Tuning an antibody Fv against an alphaproteobacterial signal recognition particle protein

The target is a signal recognition particle protein from Alphaproteobacteria, or possibly one domain of it: MRWLVPLLLCTYATAGAAQDLKSMTLANELGSVLASEELCDLSYNQSAIAAFIEKRVKADDLGFATNLRMMTAGQEFQLKGISASSKTAHCAQIRRVAKAYGFVS

The starting binder is an antibody Fv: VH: QVQLVQSGAEVKKPGASVKVSCKASGYTYTNYWIHWVRQAPGQGLEWMGRILFGDGGAKYAPRLQDRVTMTRDTSTSTVYMELSSLRSEDTAVYYCARGYLSLEDYWGQGTTVTVSS VL: DVVMTQSPLSLPVTLGQPASISCKSSQSVNPYVPNQSLNWFQQRPGQSPRRLIYEISNRASGVPDRFSGSGSGTDFTLKISRVEAEDVGVYYCMQRFQNRWTFGQGTRLEIK

The site is mostly helical. It offers an acidic stretch (E37, E38 and the loop residue D41), polar S43 and Q46, and nonpolar I49, I53 and L68, along with the charged R69, E76, K80 and K87. Binder residues always carry VH or VL here, and unprefixed residues belong to the target. Numbering is sequential along each chain and follows no antibody scheme.

All structures and binding outcomes here are computational estimates, and none has been measured. Each round is compared with the working design, the best one so far.

What does VH K59→V do? This CDR-H2 lysine forms a salt bridge with D41. Computed binding goes down sharply, and the variant cannot be placed reliably on the target. Valine is short and uncharged, so losing the charge pair is the likely cause.

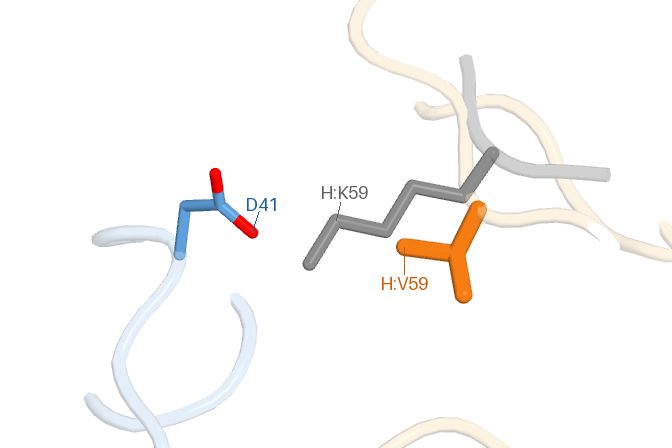
VH K59→V is shown with the old side chain in gray, the new one in orange and target D41 in blue. Throughout, dashed lines are the polar contacts of just the one model drawn; only those that persist from model to model count as bonds in the text.

How does VL Q98→G fare? The glutamine, in CDR-L3, rests against S43 and hydrogen-bonds to the backbone of Y44. The calculation strongly disfavors the mutation and yields no dependable complex. Glycine removes the whole polar side chain and may also loosen the loop.

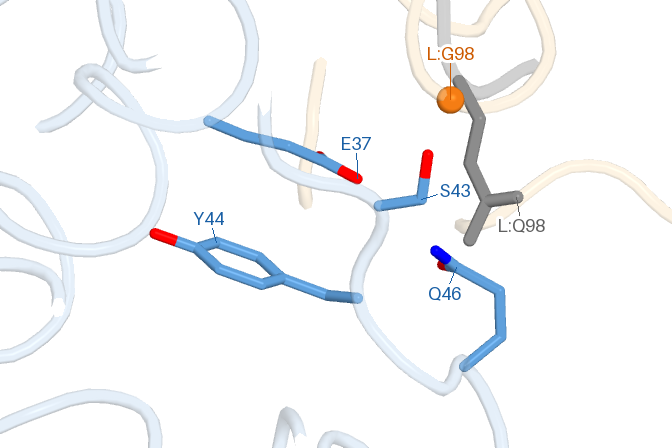
VL Q98→G appears beside target E37, S43, Y44 and Q46.

What about its neighbor, VL F97→N? The phenylalanine ring lies against Q46. Computed binding falls steeply, leaving the new contacts uncertain. Asparagine could in principle hydrogen-bond to a glutamine, but it probably cannot replace the broad surface of the ring.

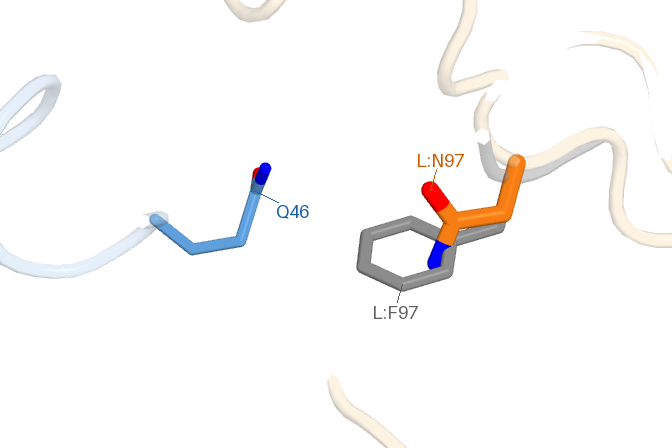
VL F97→N is laid onto the earlier pose beside target Q46.

What follows from VH W33→H / VH D55→Q / VL P31→H / VL V33→F? The tryptophan lies against E38 and the aspartate pairs with K87. In CDR-L1, the proline's backbone hydrogen-bonds to R69 and the valine touches I49. The set is disfavored by the calculation, with no trustworthy arrangement to inspect. A lost charge pair or extra bulk in CDR-L1 could be responsible, but the effects cannot be separated.

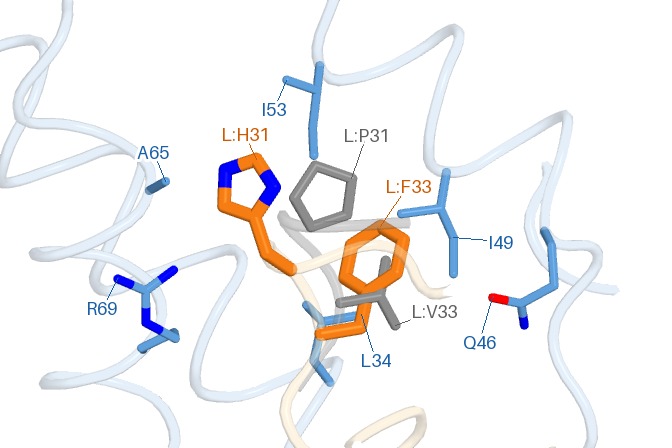
VL P31→H / VL V33→F is shown near target Q46, I49, I53 and R69.

How does the calculation treat VH R50→W / VH D55→I / VH Y100→R / VL Y32→A? The first two residues form salt bridges with D41 and K87, respectively. VH Y100 leans on K80, while VL Y32 nestles among I53, F64, A65 and L68. Computed binding goes far down, and no clear binding mode emerges. Removing two charge pairs, stripping a ring from a nonpolar patch and putting arginine near a lysine could each contribute.

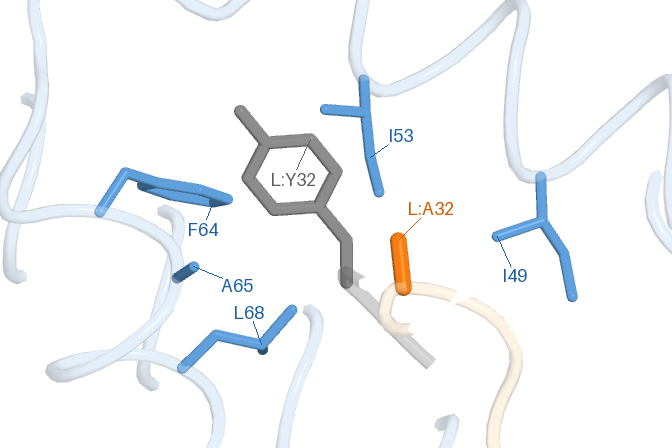
VL Y32→A is overlaid on the earlier pose among target I49, I53, F64, A65 and L68.

What happens with VL V33→A / VL N99→D? The valine contacts I49, and the CDR-L3 asparagine touches E38 and hydrogen-bonds to it through its own backbone. The pair is heavily disfavored by the calculation, and its position on the target is unresolved. Aspartate may be repelled by E38 and D41, though the smaller alanine could also cost some packing.

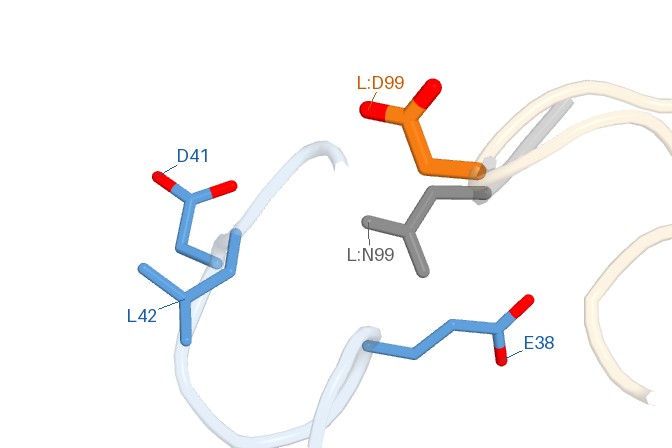
VL N99→D is laid onto the earlier pose with target E38, D41 and L42.

Where does VH N31→E / VH D55→Q / VL F97→Q / VL N99→Y lead? VH N31, in CDR-H1, touches L39 and K80 and hydrogen-bonds to the backbone of L79, K80 and I82. The other three contact K87, Q46 and E38, in that order. The result is a large drop in computed binding, without a reliable structure. Glutamate's side chain cannot donate hydrogen bonds as asparagine's does, which is one plausible cost among several.

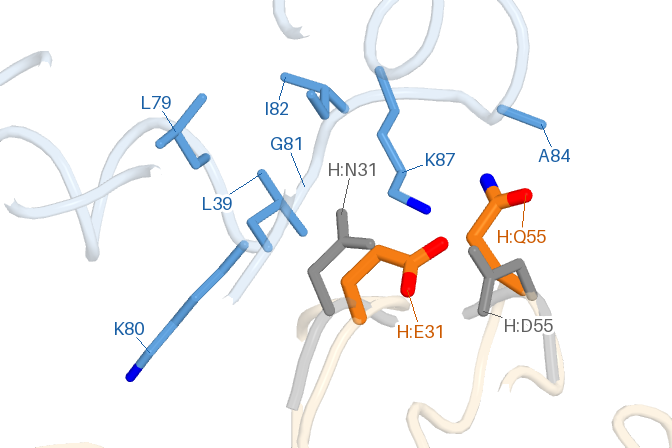
VH N31→E / VH D55→Q is overlaid on the earlier pose near target L39, L79, K80, I82 and K87.

What is the effect of VL N35→D? This CDR-L1 asparagine only grazes L34 and E38. Computed binding goes down sharply, and the new contacts cannot be read with confidence. The two side chains are nearly the same shape, so repulsion from E37 and E38 is the likely explanation. Charge can matter even where contact is light.

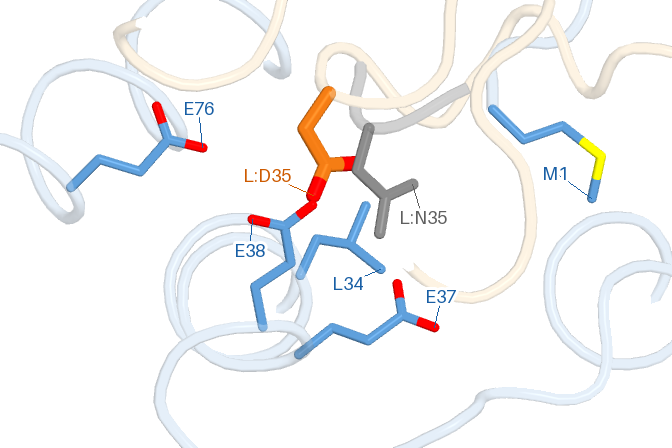
VL N35→D appears with target L34, E37, E38 and E76.

How does VH L101→G turn out? The leucine, in CDR-H3, presses against E76. Computed binding goes up, and the mutation enters the working design. Glycine hardly reaches E76, and elsewhere VL Y32 loses contact with F64. These contacts do not explain the gain, though removing a greasy side chain beside a carboxylate, or freeing the loop, might help.

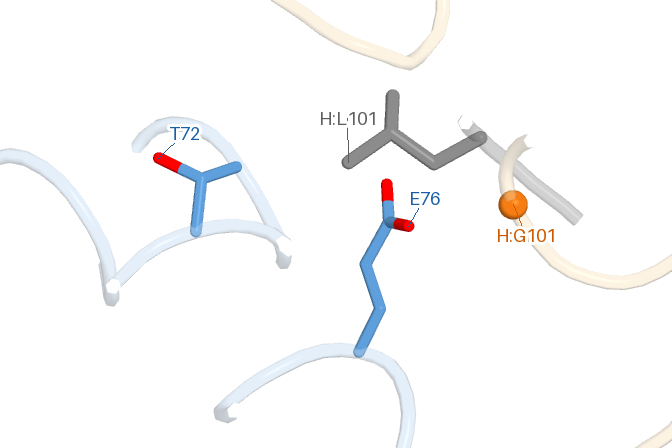
VH L101→G is shown beside target T72 and E76.

What comes of VL Q36→N? The glutamine hydrogen-bonds to Q46 from CDR-L1. The calculation favors the mutation, which is carried forward. Asparagine keeps the bond, while VH T30 gains a backbone hydrogen bond with K80, VH L52 meets L39 and VL V33 settles against I49. VL V33 leaves L34, and VL Q98 loses a bond to E37. The shorter amide may let the whole Fv seat more comfortably.

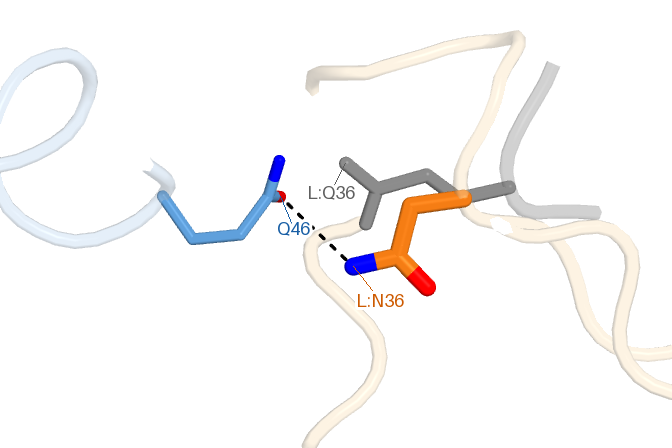
VL Q36→N faces target Q46.

What does VH W33→F / VH G101→L / VL N58→K / VL F97→L bring? VH W33 lies against E38 and VL F97 against Q46. The glycine skims E38 and E76, and VL N58, in CDR-L2, has no steady partner. Computed binding goes down. Three replacements keep similar contacts, but the new lysine sits near the positive R69, and VL N99 loses a hydrogen bond to D41. Repulsion may contribute, as may undoing the earlier glycine gain.

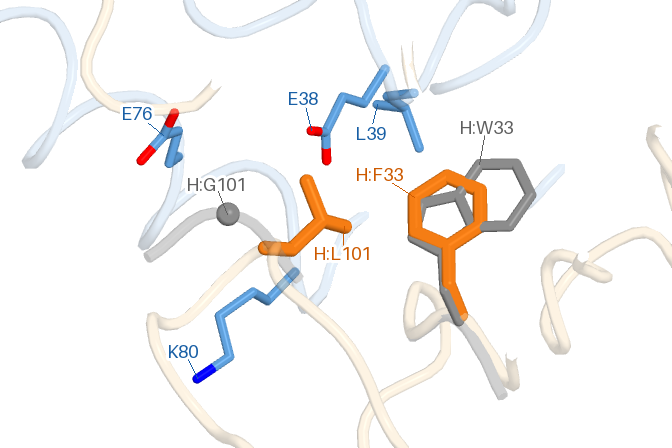
VH W33→F / VH G101→L is shown with target E38, L39, E76 and K80.

What if the mutation is VL N36→K? The asparagine currently hydrogen-bonds to Q46. Lysine is disfavored by the calculation. It forms a salt bridge with E76 instead, while VL Y32 moves from A65 and L68 to E54 and VH L52 leaves L39. The new charge pair apparently fails to repay the lost bond and displaced packing.

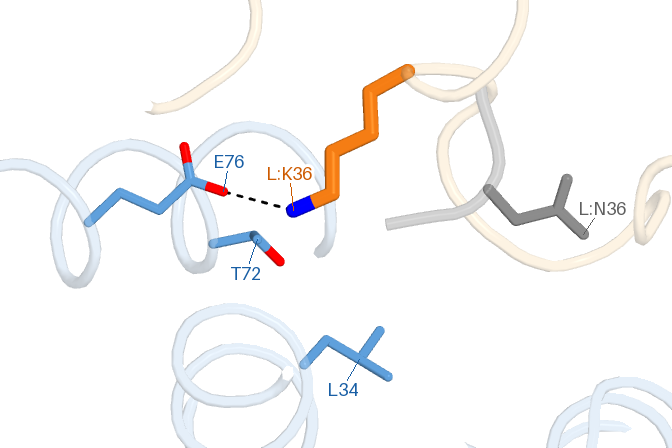
VL N36→K appears near target L34, T72 and E76, with the old binder laid onto the new pose.

How does VL P34→N compare? This CDR-L1 proline sits against L34, T72 and E76. Computed binding drops far below that of the working design. Asparagine retains only the E76 contact, VL V33 shifts from I49 to L34, VL N36 loses its bond to Q46 and VH L52 parts from L39. Proline's rigid ring probably both supplies packing and holds its neighbors in position.

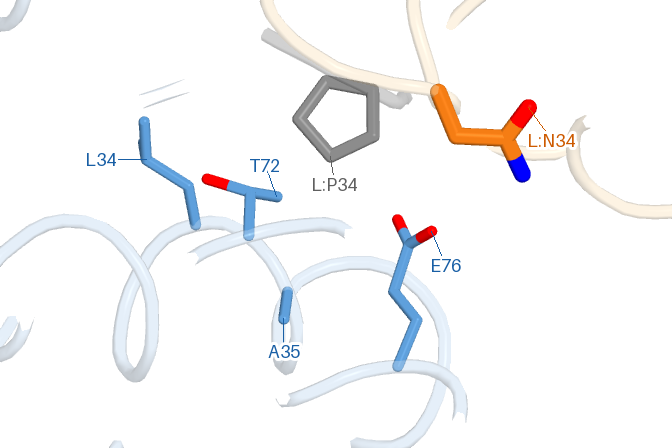
VL P34→N is shown among target L34, A35, T72 and E76.

What difference does VL Y32→F make? The tyrosine now touches I53, A65 and L68. Without its hydroxyl, computed binding goes down. Phenylalanine keeps A65 and L68 but loses I53, and VL N99 no longer bonds to the backbone of L42. The hydroxyl has no evident hydrogen-bond partner in the working design, so it may matter for reach or ring placement.

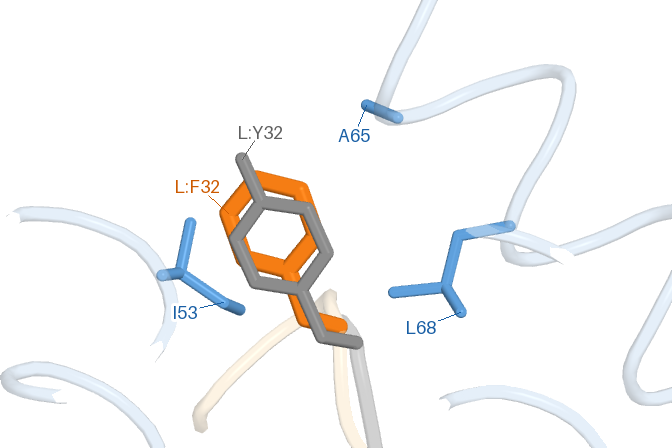
VL Y32→F appears against target I53, A65 and L68.

What results from VH Y29→R / VL F97→I? The CDR-H1 tyrosine rests on K80, and the phenylalanine on Q46. The calculation strongly disfavors the pair. Arginine touches K80 and G81 and bonds to the backbone of F77, isoleucine still meets Q46, and VL N35 gains hydrogen bonds. However, the links from VH T30 to K80, VL P34 to L34 and VL N99 to D41 disappear. Positive charge beside K80, or the loss of either ring, may outweigh the added bonds.

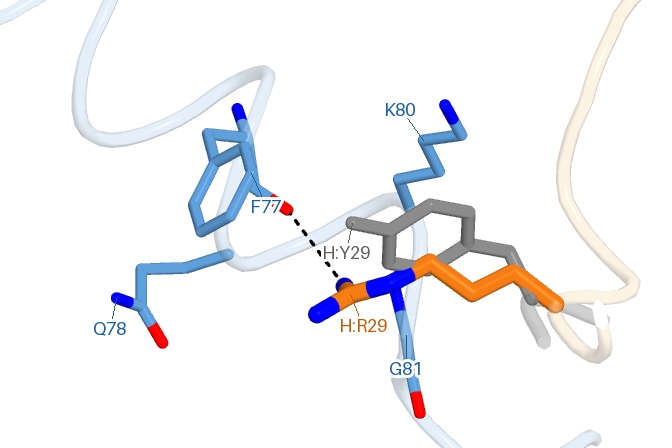
VH Y29→R is shown with target F77, Q78, K80 and G81.

How does VH Y100→F / VL N35→S / VL Q98→N / VL N99→H play out? The CDR-H3 tyrosine contacts E76 and K80, and VL N35 now lies against E37 and E38. VL Q98 meets S43 and the Y44 backbone, while VL N99 touches E38 and bonds to D41 and the L42 backbone. Computed binding goes up, and all four join the working design.

Phenylalanine adds contacts with L39 and L79, serine hydrogen-bonds to E37, and the new asparagine bonds to S43. Histidine lies against E38 and D41 and bonds to S43 and the L42 backbone. VH R50 loses its salt bridge with D41, and VH L52 its contact with K87. Broader nonpolar packing and polar bonds without added negative charge plausibly compensate, though no single mutation can take the credit.

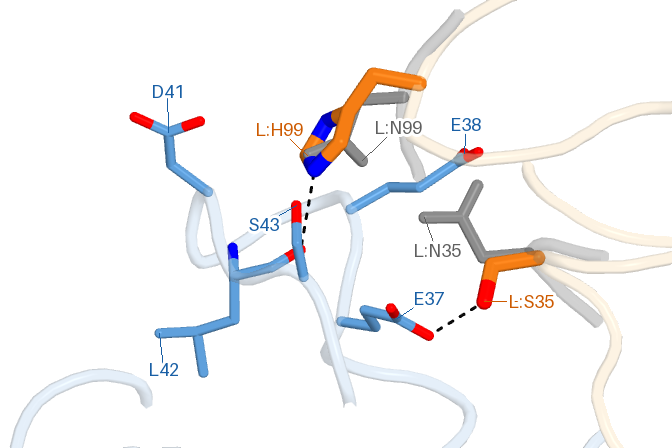
VL N35→S / VL N99→H appears beside target E37, E38, D41, L42 and S43.

What does VH G54→S / VL V33→T do? The CDR-H2 glycine has no consistent target contact, and the valine rests against I49. The pair is favored by the calculation and kept. Serine just brushes K87, and threonine lightly meets L34, E37, Q46 and I49. VH R50 gains a salt bridge with E38 and VH Y29 reaches G81, while the contacts from VH T30 to K80, VL Y32 to A65 and VL P34 to L34 are lost. The benefit may be indirect, since neither new side chain clearly explains it.

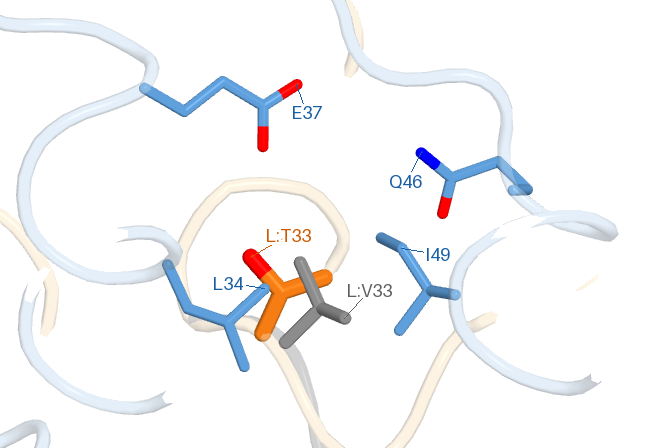
VL V33→T is shown near target L34, E37, Q46 and I49.

This working design is the best overall, with computed binding far above the start. It carries VH G54→S / VH Y100→F / VH L101→G / VL V33→T / VL N35→S / VL Q36→N / VL Q98→N / VL N99→H.

Its sequence is: VH: QVQLVQSGAEVKKPGASVKVSCKASGYTYTNYWIHWVRQAPGQGLEWMGRILFSDGGAKYAPRLQDRVTMTRDTSTSTVYMELSSLRSEDTAVYYCARGFGSLEDYWGQGTTVTVSS VL: DVVMTQSPLSLPVTLGQPASISCKSSQSVNPYTPSNSLNWFQQRPGQSPRRLIYEISNRASGVPDRFSGSGSGTDFTLKISRVEAEDVGVYYCMQRFNHRWTFGQGTRLEIK

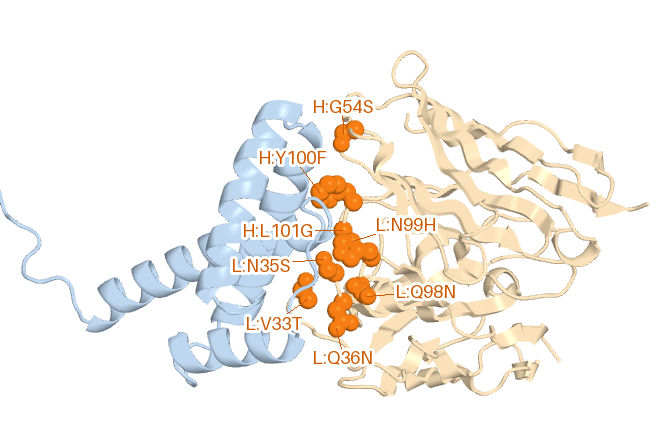
The whole final complex shows the target in pale blue, the binder in pale orange and the side chains that differ from the start as orange spheres.

What, then, does this target want from a binder? Along its acidic stretch and neighboring loop, the predictions favor positive or neutral polar partners: lysine at VH 59 for D41, and hydrogen-bonding side chains at VL 35, 98 and 99. In CDR-L1 they favor tyrosine at VL 32 on the nonpolar patch, proline at VL 34, and a short amide at VL 36 for Q46. They also favor phenylalanine at VL 97 against Q46, and glycine over leucine at VH 101.

Other positions carry the modeled interface but are never changed alone. VH N31 holds the backbone around K80, the rings of VH Y29 and VH F100 lie against that lysine, and VH E104 pairs with it. VH S102 and VH L103 meet E76, VH W33 and VH R50 engage E38, and VH D55 pairs with K87.

The predictions argue against adding acids near E37, E38 and D41, against lysine at VL 36 and against removing the side chain at VL 98. Less certainly, they disfavor positive charge beside R69 or K80. A new salt bridge or hydrogen bond does not by itself raise computed binding, so each should be weighed against the contacts it displaces.